The target was a C-type lectin domain-containing protein from Panagrolaimidae.

Target sequence: MQGNIVPNKCYKFVKDFQPYMTALKTCKSFHENATLLVIESAFENSEYSQDSDANFNSYWIGLNCINDPYKYTWLDGSPVNYTDWEIGNPNNIYNWYCAYLNTYMSNWWTWDCTVGQMYACQYYLY

Starting nanobody, numbered sequentially along the chain: QVQLVESGGGLVQPGRSLRLSCAASGYIFSYTTMAWYRQAPGKQRELVASIGDEDSTYYADSVKGRFTISRDNGKNTVYLQMNSLKPEDTAVYYCNVPPPEYWGQGTQVTVSS

Structure prediction before any mutation:
């Protein structure tokens, strides 16, 4: 797990391929307060995308509209003030409710939550 | 402007194998996850398998151990090797890549005695 981008925040790129909900469960197995990565600023977005460990892969992140297809929410309850959607996203026409970070493009996309992808986890040290 | 063309479907007896191909034209999709779905009559389209870069793969439980997804980035092609086919595998099979949302026309797989 890496830190230093946000005070007391650790994060990890997990190269295992899992559906969104399984990825979330796996993050929680690493630490009781862990969840999928939350990105709250352009600085964070740039730092995660440029991290050599990301290796240009795509990762499930903690943003989704599972509970309401018209409202994206962060899993940690943070307000959605910053976004970096690729053109044409978010797209929920086929129930594509889950967001991922494309570290090659440095932006966010939606896809089917049942698709296996790599994922990014986070937790805070208090 | 991306086009996806699925092929390799057919009518086969239970226990036999088929290999599906999905050729993509347009953008090169290095670093993109590609997926196979299927849709049986009267059912919703369901994920079968996905493949990212290199060895990263995921399989639905119903096909794990019988199906193998692979890709050839040089040919912009993803494959689905389907072994030990069962009547429950009867469906139209589609490949999909994310954005923009691209689907092919599908290829019919029918497994019956």
């Amino acid at each position: 797990m890496q830190g230093n981008i946000v005070p007391n925040k650790c994060y990890k790129f997990v190269k295992d391929f899992q559906p969104y909900m399984t990825a979330l469960k796996t993050c929680k197995s690493f630490h009781e307060n862990a969840t999928l990565l939350v990105i709250e600023s352009a600085f964070e977005n740039s730092e995660y995308s440029q991290d050599s460990d990301a290796n240009f892969n795509s990762y499930w992140i903690g943003l989704n509209c599972i509970n309401d297809p018209y409202k994206y929410t962060w899993l940690d309850g943070s307000p959605v003030n910053y976004t970096d959607w690729e053109i044409g996203n978010p797209n929920n026409i086929y129930n594509w409710y889950c967001a991922y970070l494309n570290t090659y493009m440095s932006n966010w996309w939606t896809w089917d939550c049942t698709v296996g992808q790599m994922y990014a986890c986070q937790y805070y040290l208090y | 402007q991306v086009q996806l063309v699925e092929s390799g479907g057919g009518l086969v007896q239970p226990g036999r194998s088929l290999r599906l191909s999905c050729a993509a034209s347009g953008y090169i999709f290095s670093y993109t996850t590609m997926a196979w779905y299927r849709q049986a009559p009267g059912k919703q389209r369901e994920l079968v398998a996905s493949i990212g870069d290199e060895d990263s793969t995921y399989y639905a439980d119903s096909v794990k151990g019988r199906f193998t997804i692979s890709r050839d980035n040089g040919k912009n092609t993803v494959y689905l090797q389907m072994n030990s086919l069962k009547p429950e595998d009867t469906a139209v099979y589609y490949c999909n890549v994310p954005p923009p949302e691209y689907w092919g026309q599908g290829t019919q797989v029918t497994v019956s005695s």

Nothing was measured experimentally; all structures and binding effects were computational predictions.

## Mutant 1: positions 52 and 99

Against the starting baseline, p.Gly52Arg + p.Pro99Arg was predicted to confer greatly diminished binding. Gly52 in CDR2 had grazed target Phe17, and Pro99 in CDR3 had rested against target Trp109. The mutant could not be placed reliably. Long, charged side chains may have fitted poorly beside these rings, but neither substitution could be blamed individually.

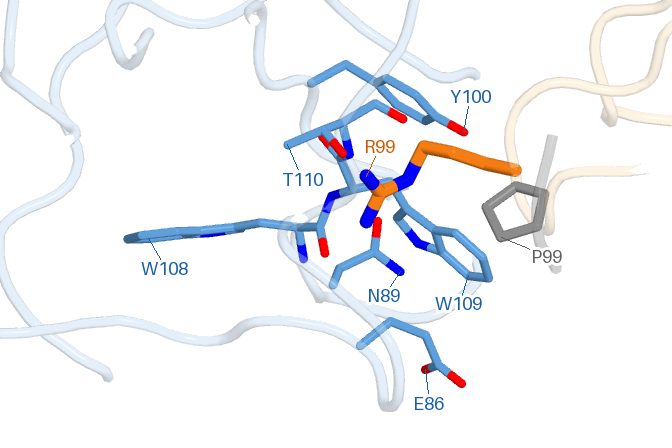
Close-up of p.Pro99Arg laid onto the baseline pose, with the old side chain gray, the new one orange and target residues, including Tyr100 and Trp109, blue. Each close-up shows one of several predicted models, with close polar atoms joined by dashes; the discussion ignores those that don't recur across predictions.

## Mutant 2: position 31

In the predictions, p.Tyr31Phe appeared to compromise binding severely. Tyr31 in CDR1 had packed against target Phe56 and Tyr104, whereas phenylalanine only brushed target Asn57. Binder Glu101 also lost its packing against target Trp96, which binder Trp103 picked up. An aromatic ring alone was evidently insufficient, and a polar tip may have mattered.

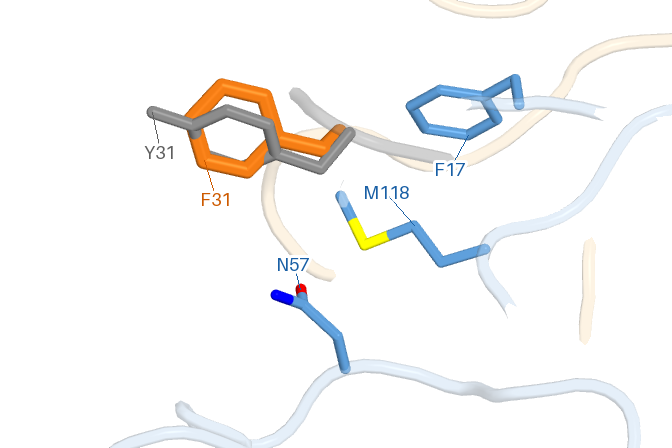
The p.Tyr31Phe site near target Phe17, Asn57 and Met118, with the old binder laid onto the new pose.

## Mutant 3: position 99

Following p.Pro99Thr, the complex showed heavily impaired predicted binding. The proline's contact with target Trp109 gave way to no dependable binding mode. Proline restricts the backbone and offers a nonpolar ring, and threonine may have sacrificed both advantages.

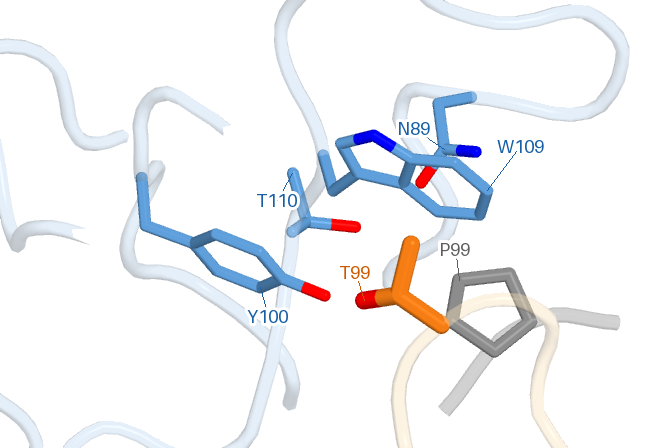
The p.Pro99Thr substitution laid onto the baseline pose, beside target Tyr100 and Trp109.

## Mutant 4: positions 31, 56, 98 and 99

The computed effect of p.Tyr31Leu + p.Ser56Asn + p.Pro98Gln + p.Pro99Ala on binding was a large reduction from the baseline. Tyr31 had lain against target Phe56 and Tyr104, Ser56 in CDR2 against target Phe17, and the CDR3 prolines against target Trp111 and Trp109. With every CDR altered and the resulting pose uncertain, the cause could not be isolated.

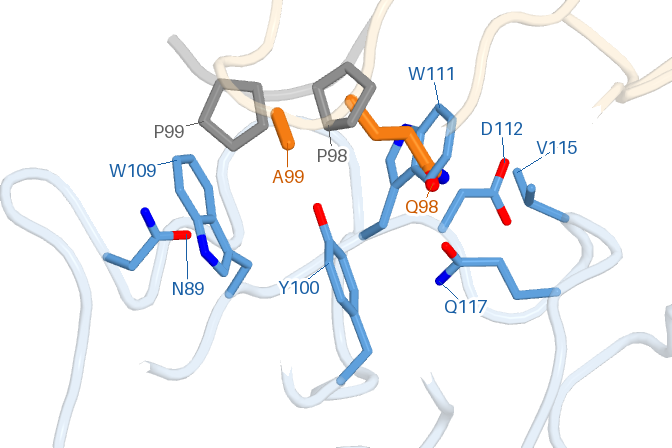
The p.Pro98Gln + p.Pro99Ala substitutions laid onto the baseline pose, near target Tyr100, Trp109 and Trp111.

## Mutant 5: positions 52 and 57

After p.Gly52Asn + p.Thr57His, the binder was expected to bind far more loosely. Both original CDR2 residues had sat at the edge of target Phe17, and the mutant found no convincing placement. As in mutant 1, a side chain at position 52 may have crowded the loop, although His57 could also have been responsible.

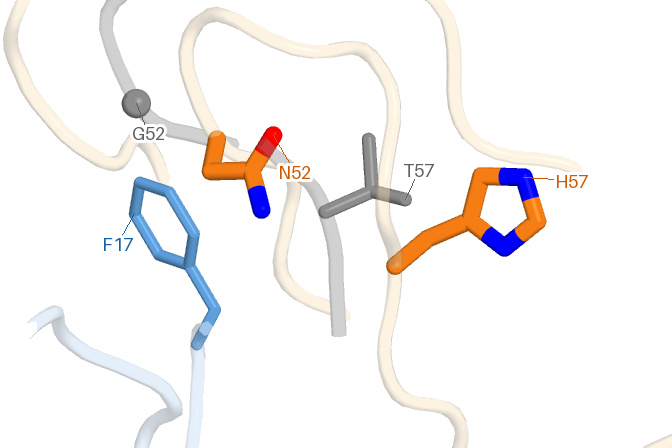
The p.Gly52Asn + p.Thr57His substitutions beside target Phe17.

## Mutant 6: position 99

For the p.Pro99Ser mutant, predicted binding strength shrank sharply. Proline had leaned on target Trp109, while serine yielded no trustworthy complex. Serine is smaller than threonine and unbranched, so their shared outcome pointed to the loss of proline more than to excess bulk.

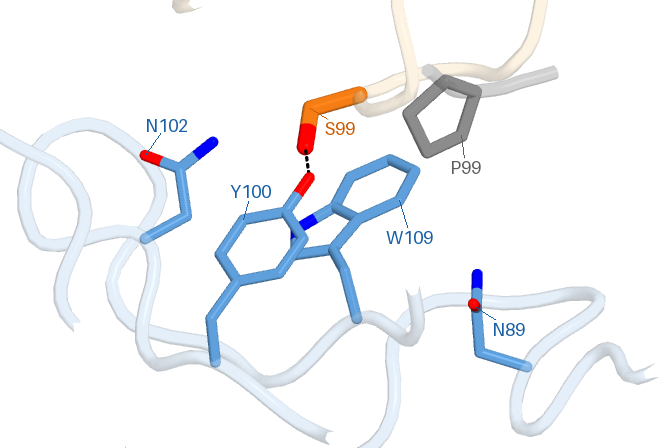
The p.Pro99Ser site with target Tyr100, Asn102 and Trp109.

## Mutant 7: position 51

Judged against the baseline, p.Ile51Val was predicted to confer greatly improved binding. This CDR2 residue only skimmed target Phe17 before and after, so its contacts did not explain the gain. A smaller hydrophobic side chain may have let the loop settle differently. This mutant became the baseline.

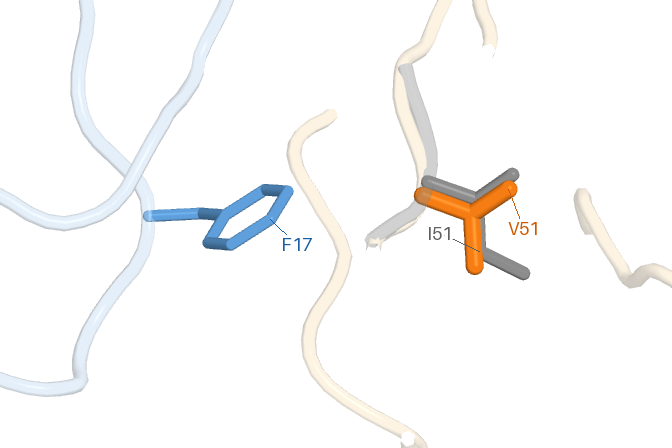
The p.Ile51Val substitution beside target Phe17.

## Mutant 8: position 99

As modelled, p.Pro99Gly appeared to compromise binding. In this baseline Pro99 touched target Trp109 only lightly, and glycine instead grazed target Asn91 and Trp96. Binder Pro100 lost its packing against target Trp96 and Trp111, although binder Pro98 gained target Tyr100. Glycine's flexibility probably allowed CDR3 to rearrange, and proline was retained.

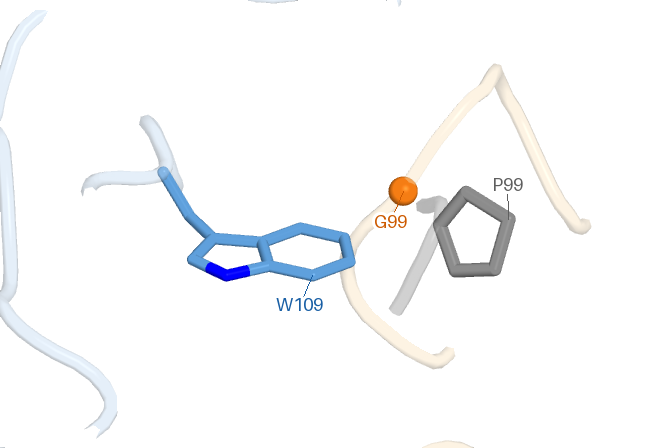
The p.Pro99Gly site next to target Trp109.

## Mutant 9: positions 31 and 56

Following p.Tyr31Lys + p.Ser56Asn, the complex showed improved predicted binding. Lys31 kept target Phe56 and added target Asn55, giving up target Tyr104 and a backbone hydrogen bond to target Ser58. Binder Phe29 moved onto target Phe56 and Tyr104. Asn56 stayed against target Phe17, reached target Met118 and hydrogen-bonded to the backbone of target Lys15, plausibly because its amide extends beyond serine's hydroxyl. Both substitutions were carried forward, their separate contributions unknown.

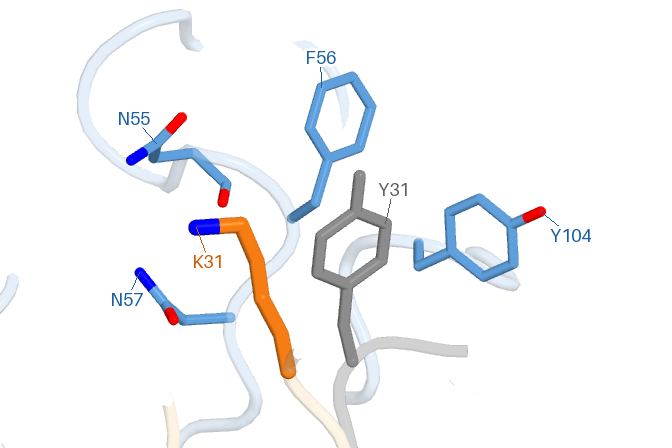
The p.Tyr31Lys substitution among target Asn55, Phe56, Asn57 and Tyr104.

## Mutant 10: position 33

The computed effect of p.Thr33Val on binding was roughly neutral. Valine preserved this CDR1 residue's packing against target Phe17 and Trp111 but lost the contact and hydrogen bond with target Gln117. A small, branched shape seemed to matter more than the hydroxyl. The baseline kept threonine.

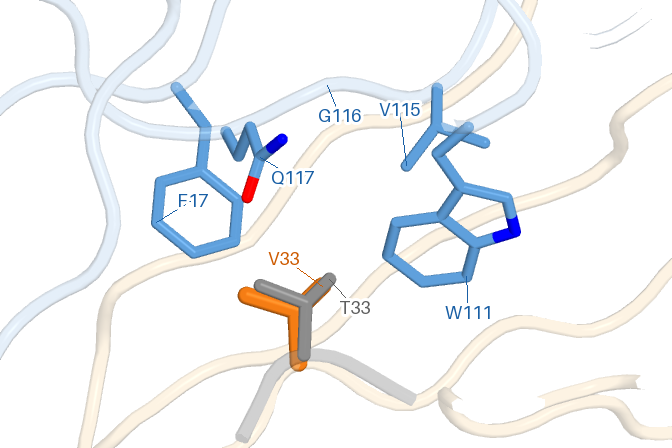
The p.Thr33Val site with target Phe17, Trp111 and Gln117.

## Mutant 11: positions 31, 51, 56 and 98

After p.Lys31Ile + p.Val51Ile + p.Asn56Ser + p.Pro98Phe, the binder was expected to bind much more loosely. No reliable pose emerged. The set undid the favorable Val51, removed Lys31 from target Asn55 and Phe56, and took away the amide bonded to target Lys15. It also put a bulky ring where Pro98 had met target Trp109 and Trp111. Any of these could have contributed.

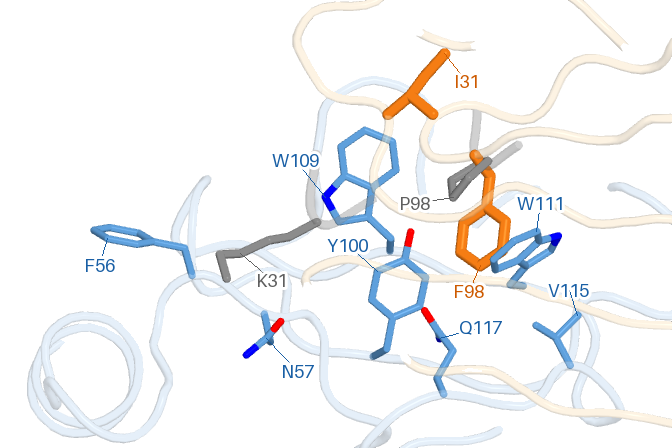
The p.Lys31Ile + p.Pro98Phe substitutions laid onto the baseline pose, near target Phe56, Trp109 and Trp111.

## Mutant 12: positions 52, 56, 57 and 96

For the p.Gly52Tyr + p.Asn56Asp + p.Thr57Ser + p.Asn96Tyr mutant, modelled binding strength shrank steeply. Gly52 and Thr57 had bordered target Phe17, Asn56 had bonded to the backbone of target Lys15, and Asn96 in CDR3 to target Trp111. The new contacts could not be resolved. The tyrosines may have been too large, and aspartate cannot donate a hydrogen bond as asparagine can.

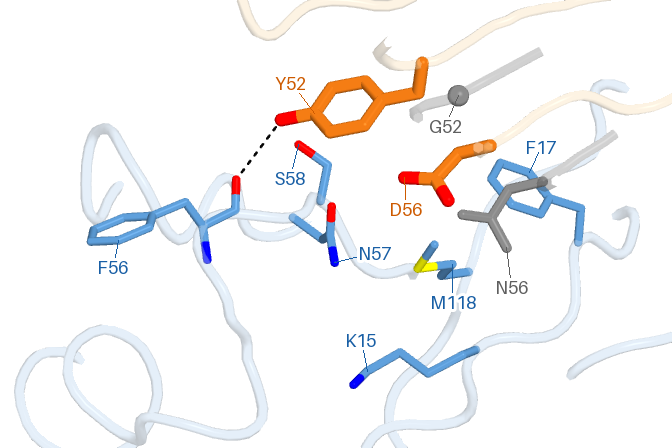
The p.Gly52Tyr + p.Asn56Asp substitutions near target Lys15, Phe17 and Met118.

## Mutant 13: positions 33 and 101

Relative to the baseline, p.Thr33Val + p.Glu101Gly conferred essentially no change in predicted binding. Val33 again kept target Phe17 and Trp111 while losing Gln117. In CDR3, Glu101 had packed against target Trp96, whereas glycine only brushed target Tyr94 and Trp96. The glutamate therefore seemed dispensable in this background. Neither substitution was adopted.

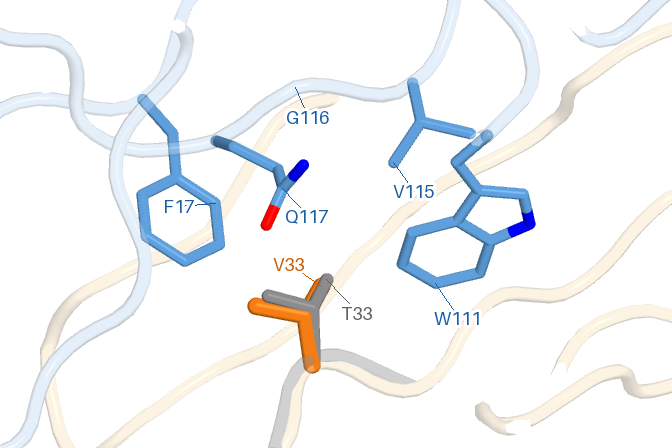
The p.Thr33Val substitution beside target Phe17, Trp111 and Gln117.

## Mutant 14: positions 50 and 56

By computation, p.Ser50Arg + p.Asn56Ile appeared to compromise binding badly. These CDR2 residues had hydrogen-bonded to the target backbone, Ser50 at Gly116 and Asn56 at Lys15. The mutant had no well-defined placement. Arginine was perhaps too long for so close an approach, and isoleucine's side chain cannot form hydrogen bonds.

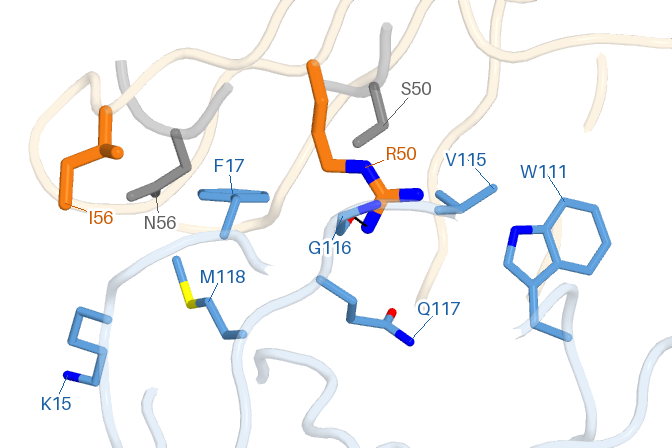
The p.Ser50Arg + p.Asn56Ile substitutions with target Lys15, Phe17 and Gly116.

## Mutant 15: positions 57 and 58

Following p.Thr57Ile + p.Tyr58Asn, the complex showed severely impaired predicted binding. Tyr58 in CDR2 had covered target Phe17, Pro19 and Gly116. Asparagine instead bonded to the backbone of target Thr114, and Ile57 lost threonine's light contact with target Phe17. The binder shifted, pulling its Lys31 off target Asn55 and Phe56. The tyrosine ring may have anchored the pose, though it was not tested alone.

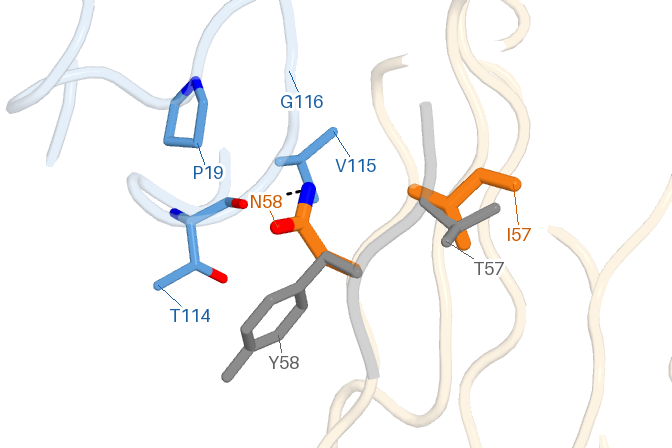
The p.Thr57Ile + p.Tyr58Asn sites near target Pro19, Thr114 and Gly116, with the old binder laid onto the new pose.

## Mutant 16: positions 32, 33, 53 and 98

The predicted effect of p.Thr32Ser + p.Thr33Val + p.Asp53Ser + p.Pro98Gln on binding was an improvement over the baseline. Pro98 had rested against target Trp109 and Trp111. Gln98 both packed against and hydrogen-bonded to target Tyr100 and Trp111, and also bonded to the backbone of target Thr110. Its amide plausibly suited the polar groups on these rings.

Position 32 in CDR1 still made no lasting contact, Val33 kept target Phe17 and Trp111 without Gln117, and Ser53 in CDR2 newly grazed target Asn57. Gln98 could not take sole credit, since it was never isolated and had also appeared in the unfavorable mutant 4. All four substitutions entered the baseline.

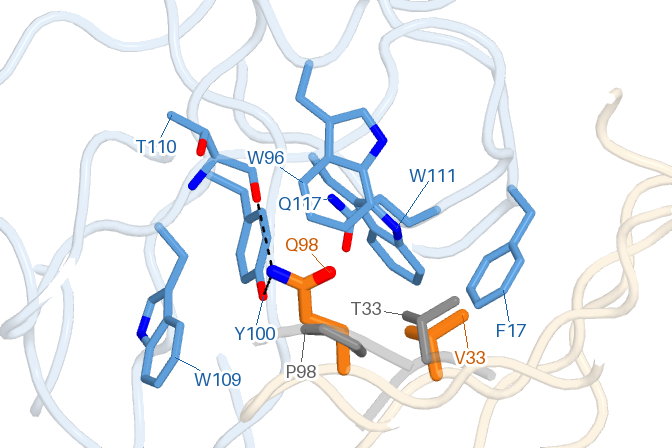
The p.Thr33Val + p.Pro98Gln substitutions among target Phe17, Tyr100, Thr110 and Trp111.

## Mutant 17: positions 29, 54, 99 and 101

After p.Phe29Met + p.Glu54Asp + p.Pro99Asp + p.Glu101Gln, the binder was expected to bind more loosely. Phe29 in CDR1 had spanned target Asn102, Tyr104 and Met105, but methionine kept only Tyr104. The shorter Asp54 in CDR2 lost the bond to target Asn55. Asp99 traded packing against target Asn102, Met105 and Trp109 for hydrogen bonds to target Ser58, Tyr100 and Asn102. Gln101 left target Asn91 and Trp96 for Tyr100 and the Trp109–Trp111 strand. The new polar contacts apparently did not repay the losses.

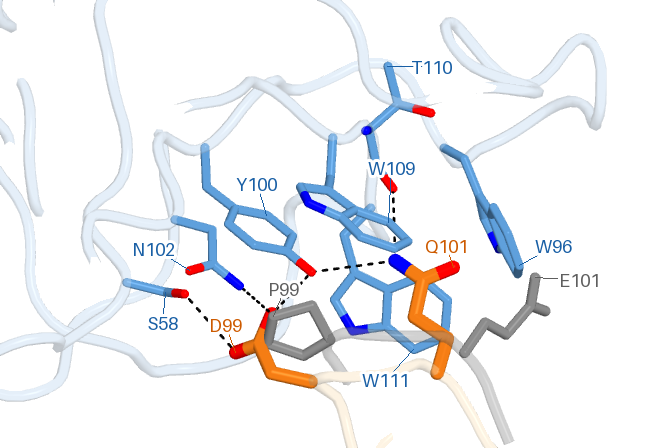
The p.Pro99Asp + p.Glu101Gln substitutions near target Ser58, Tyr100, Asn102 and Trp109.

## Mutant 18: positions 31, 33, 51 and 101

For the p.Lys31Arg + p.Val33Thr + p.Val51Ile + p.Glu101Arg mutant, predicted binding strength shrank. Arg31 kept target Phe56 and Asn57 and added hydrogen bonding to target Asn55. Arg101 exchanged a bond to target Asn91 for bonds to target Asn89 and Thr110, while positions 33 and 51 kept their partners. These contacts did not explain the decline, although mutant 7 suggested that losing Val51 contributed. The baseline stood.

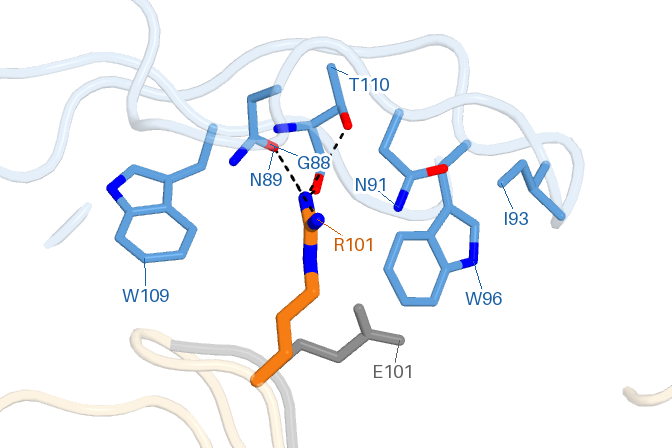
The p.Glu101Arg substitution with target Asn89, Asn91, Trp96 and Thr110.

## Final design

Mutant 16 was the best overall and was predicted to bind far better than the start, with a confidently modelled interface. It carried p.Tyr31Lys + p.Thr32Ser + p.Thr33Val + p.Ile51Val + p.Asp53Ser + p.Ser56Asn + p.Pro98Gln.

Final sequence: QVQLVESGGGLVQPGRSLRLSCAASGYIFSKSVMAWYRQAPGKQRELVASVGSEDNTYYADSVKGRFTISRDNGKNTVYLQMNSLKPEDTAVYYCNVQPPEYWGQGTQVTVSS

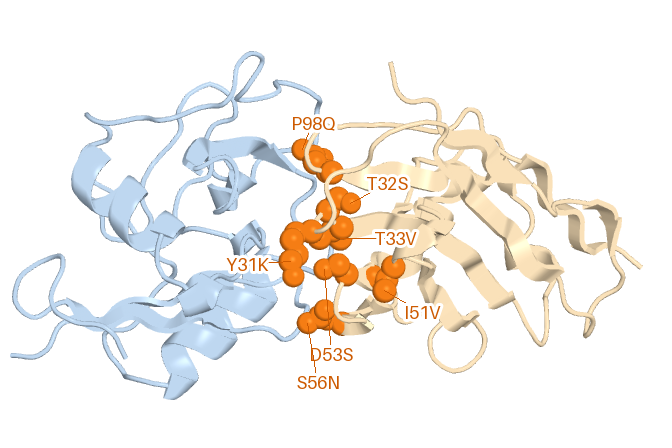
The whole final complex, with the target pale blue, the binder pale orange and side chains that differ from the start as orange spheres.

## What the predictions favored

The predictions favored compact side chains against the target's aromatic residues, supported by hydrogen bonds to its backbone. Around target Phe17, this meant valine or threonine at binder position 33, with Ser50 and Asn56 bonding to target Gly116 and Lys15, and the Tyr58 ring over target Pro19. Val51 gave the only isolated gain, despite minimal contact. From the framework, Tyr37 and Leu47 met target Asp112 and Val115.

Along target Tyr100, Trp109 and Trp111, the favored binder offered amides at 96 and 98, followed by a rigid Pro99. In CDR1, it placed Phe29 against target Tyr104 and a long, polar-tipped Lys31 against target Phe56.

The clearest things to avoid were replacing Pro99 and putting phenylalanine at 31. Enlarging Gly52 or Ser50 and removing the Tyr58 ring were also disfavored, though tested only in combinations. Additional hydrogen bonds did not by themselves ensure stronger predicted binding.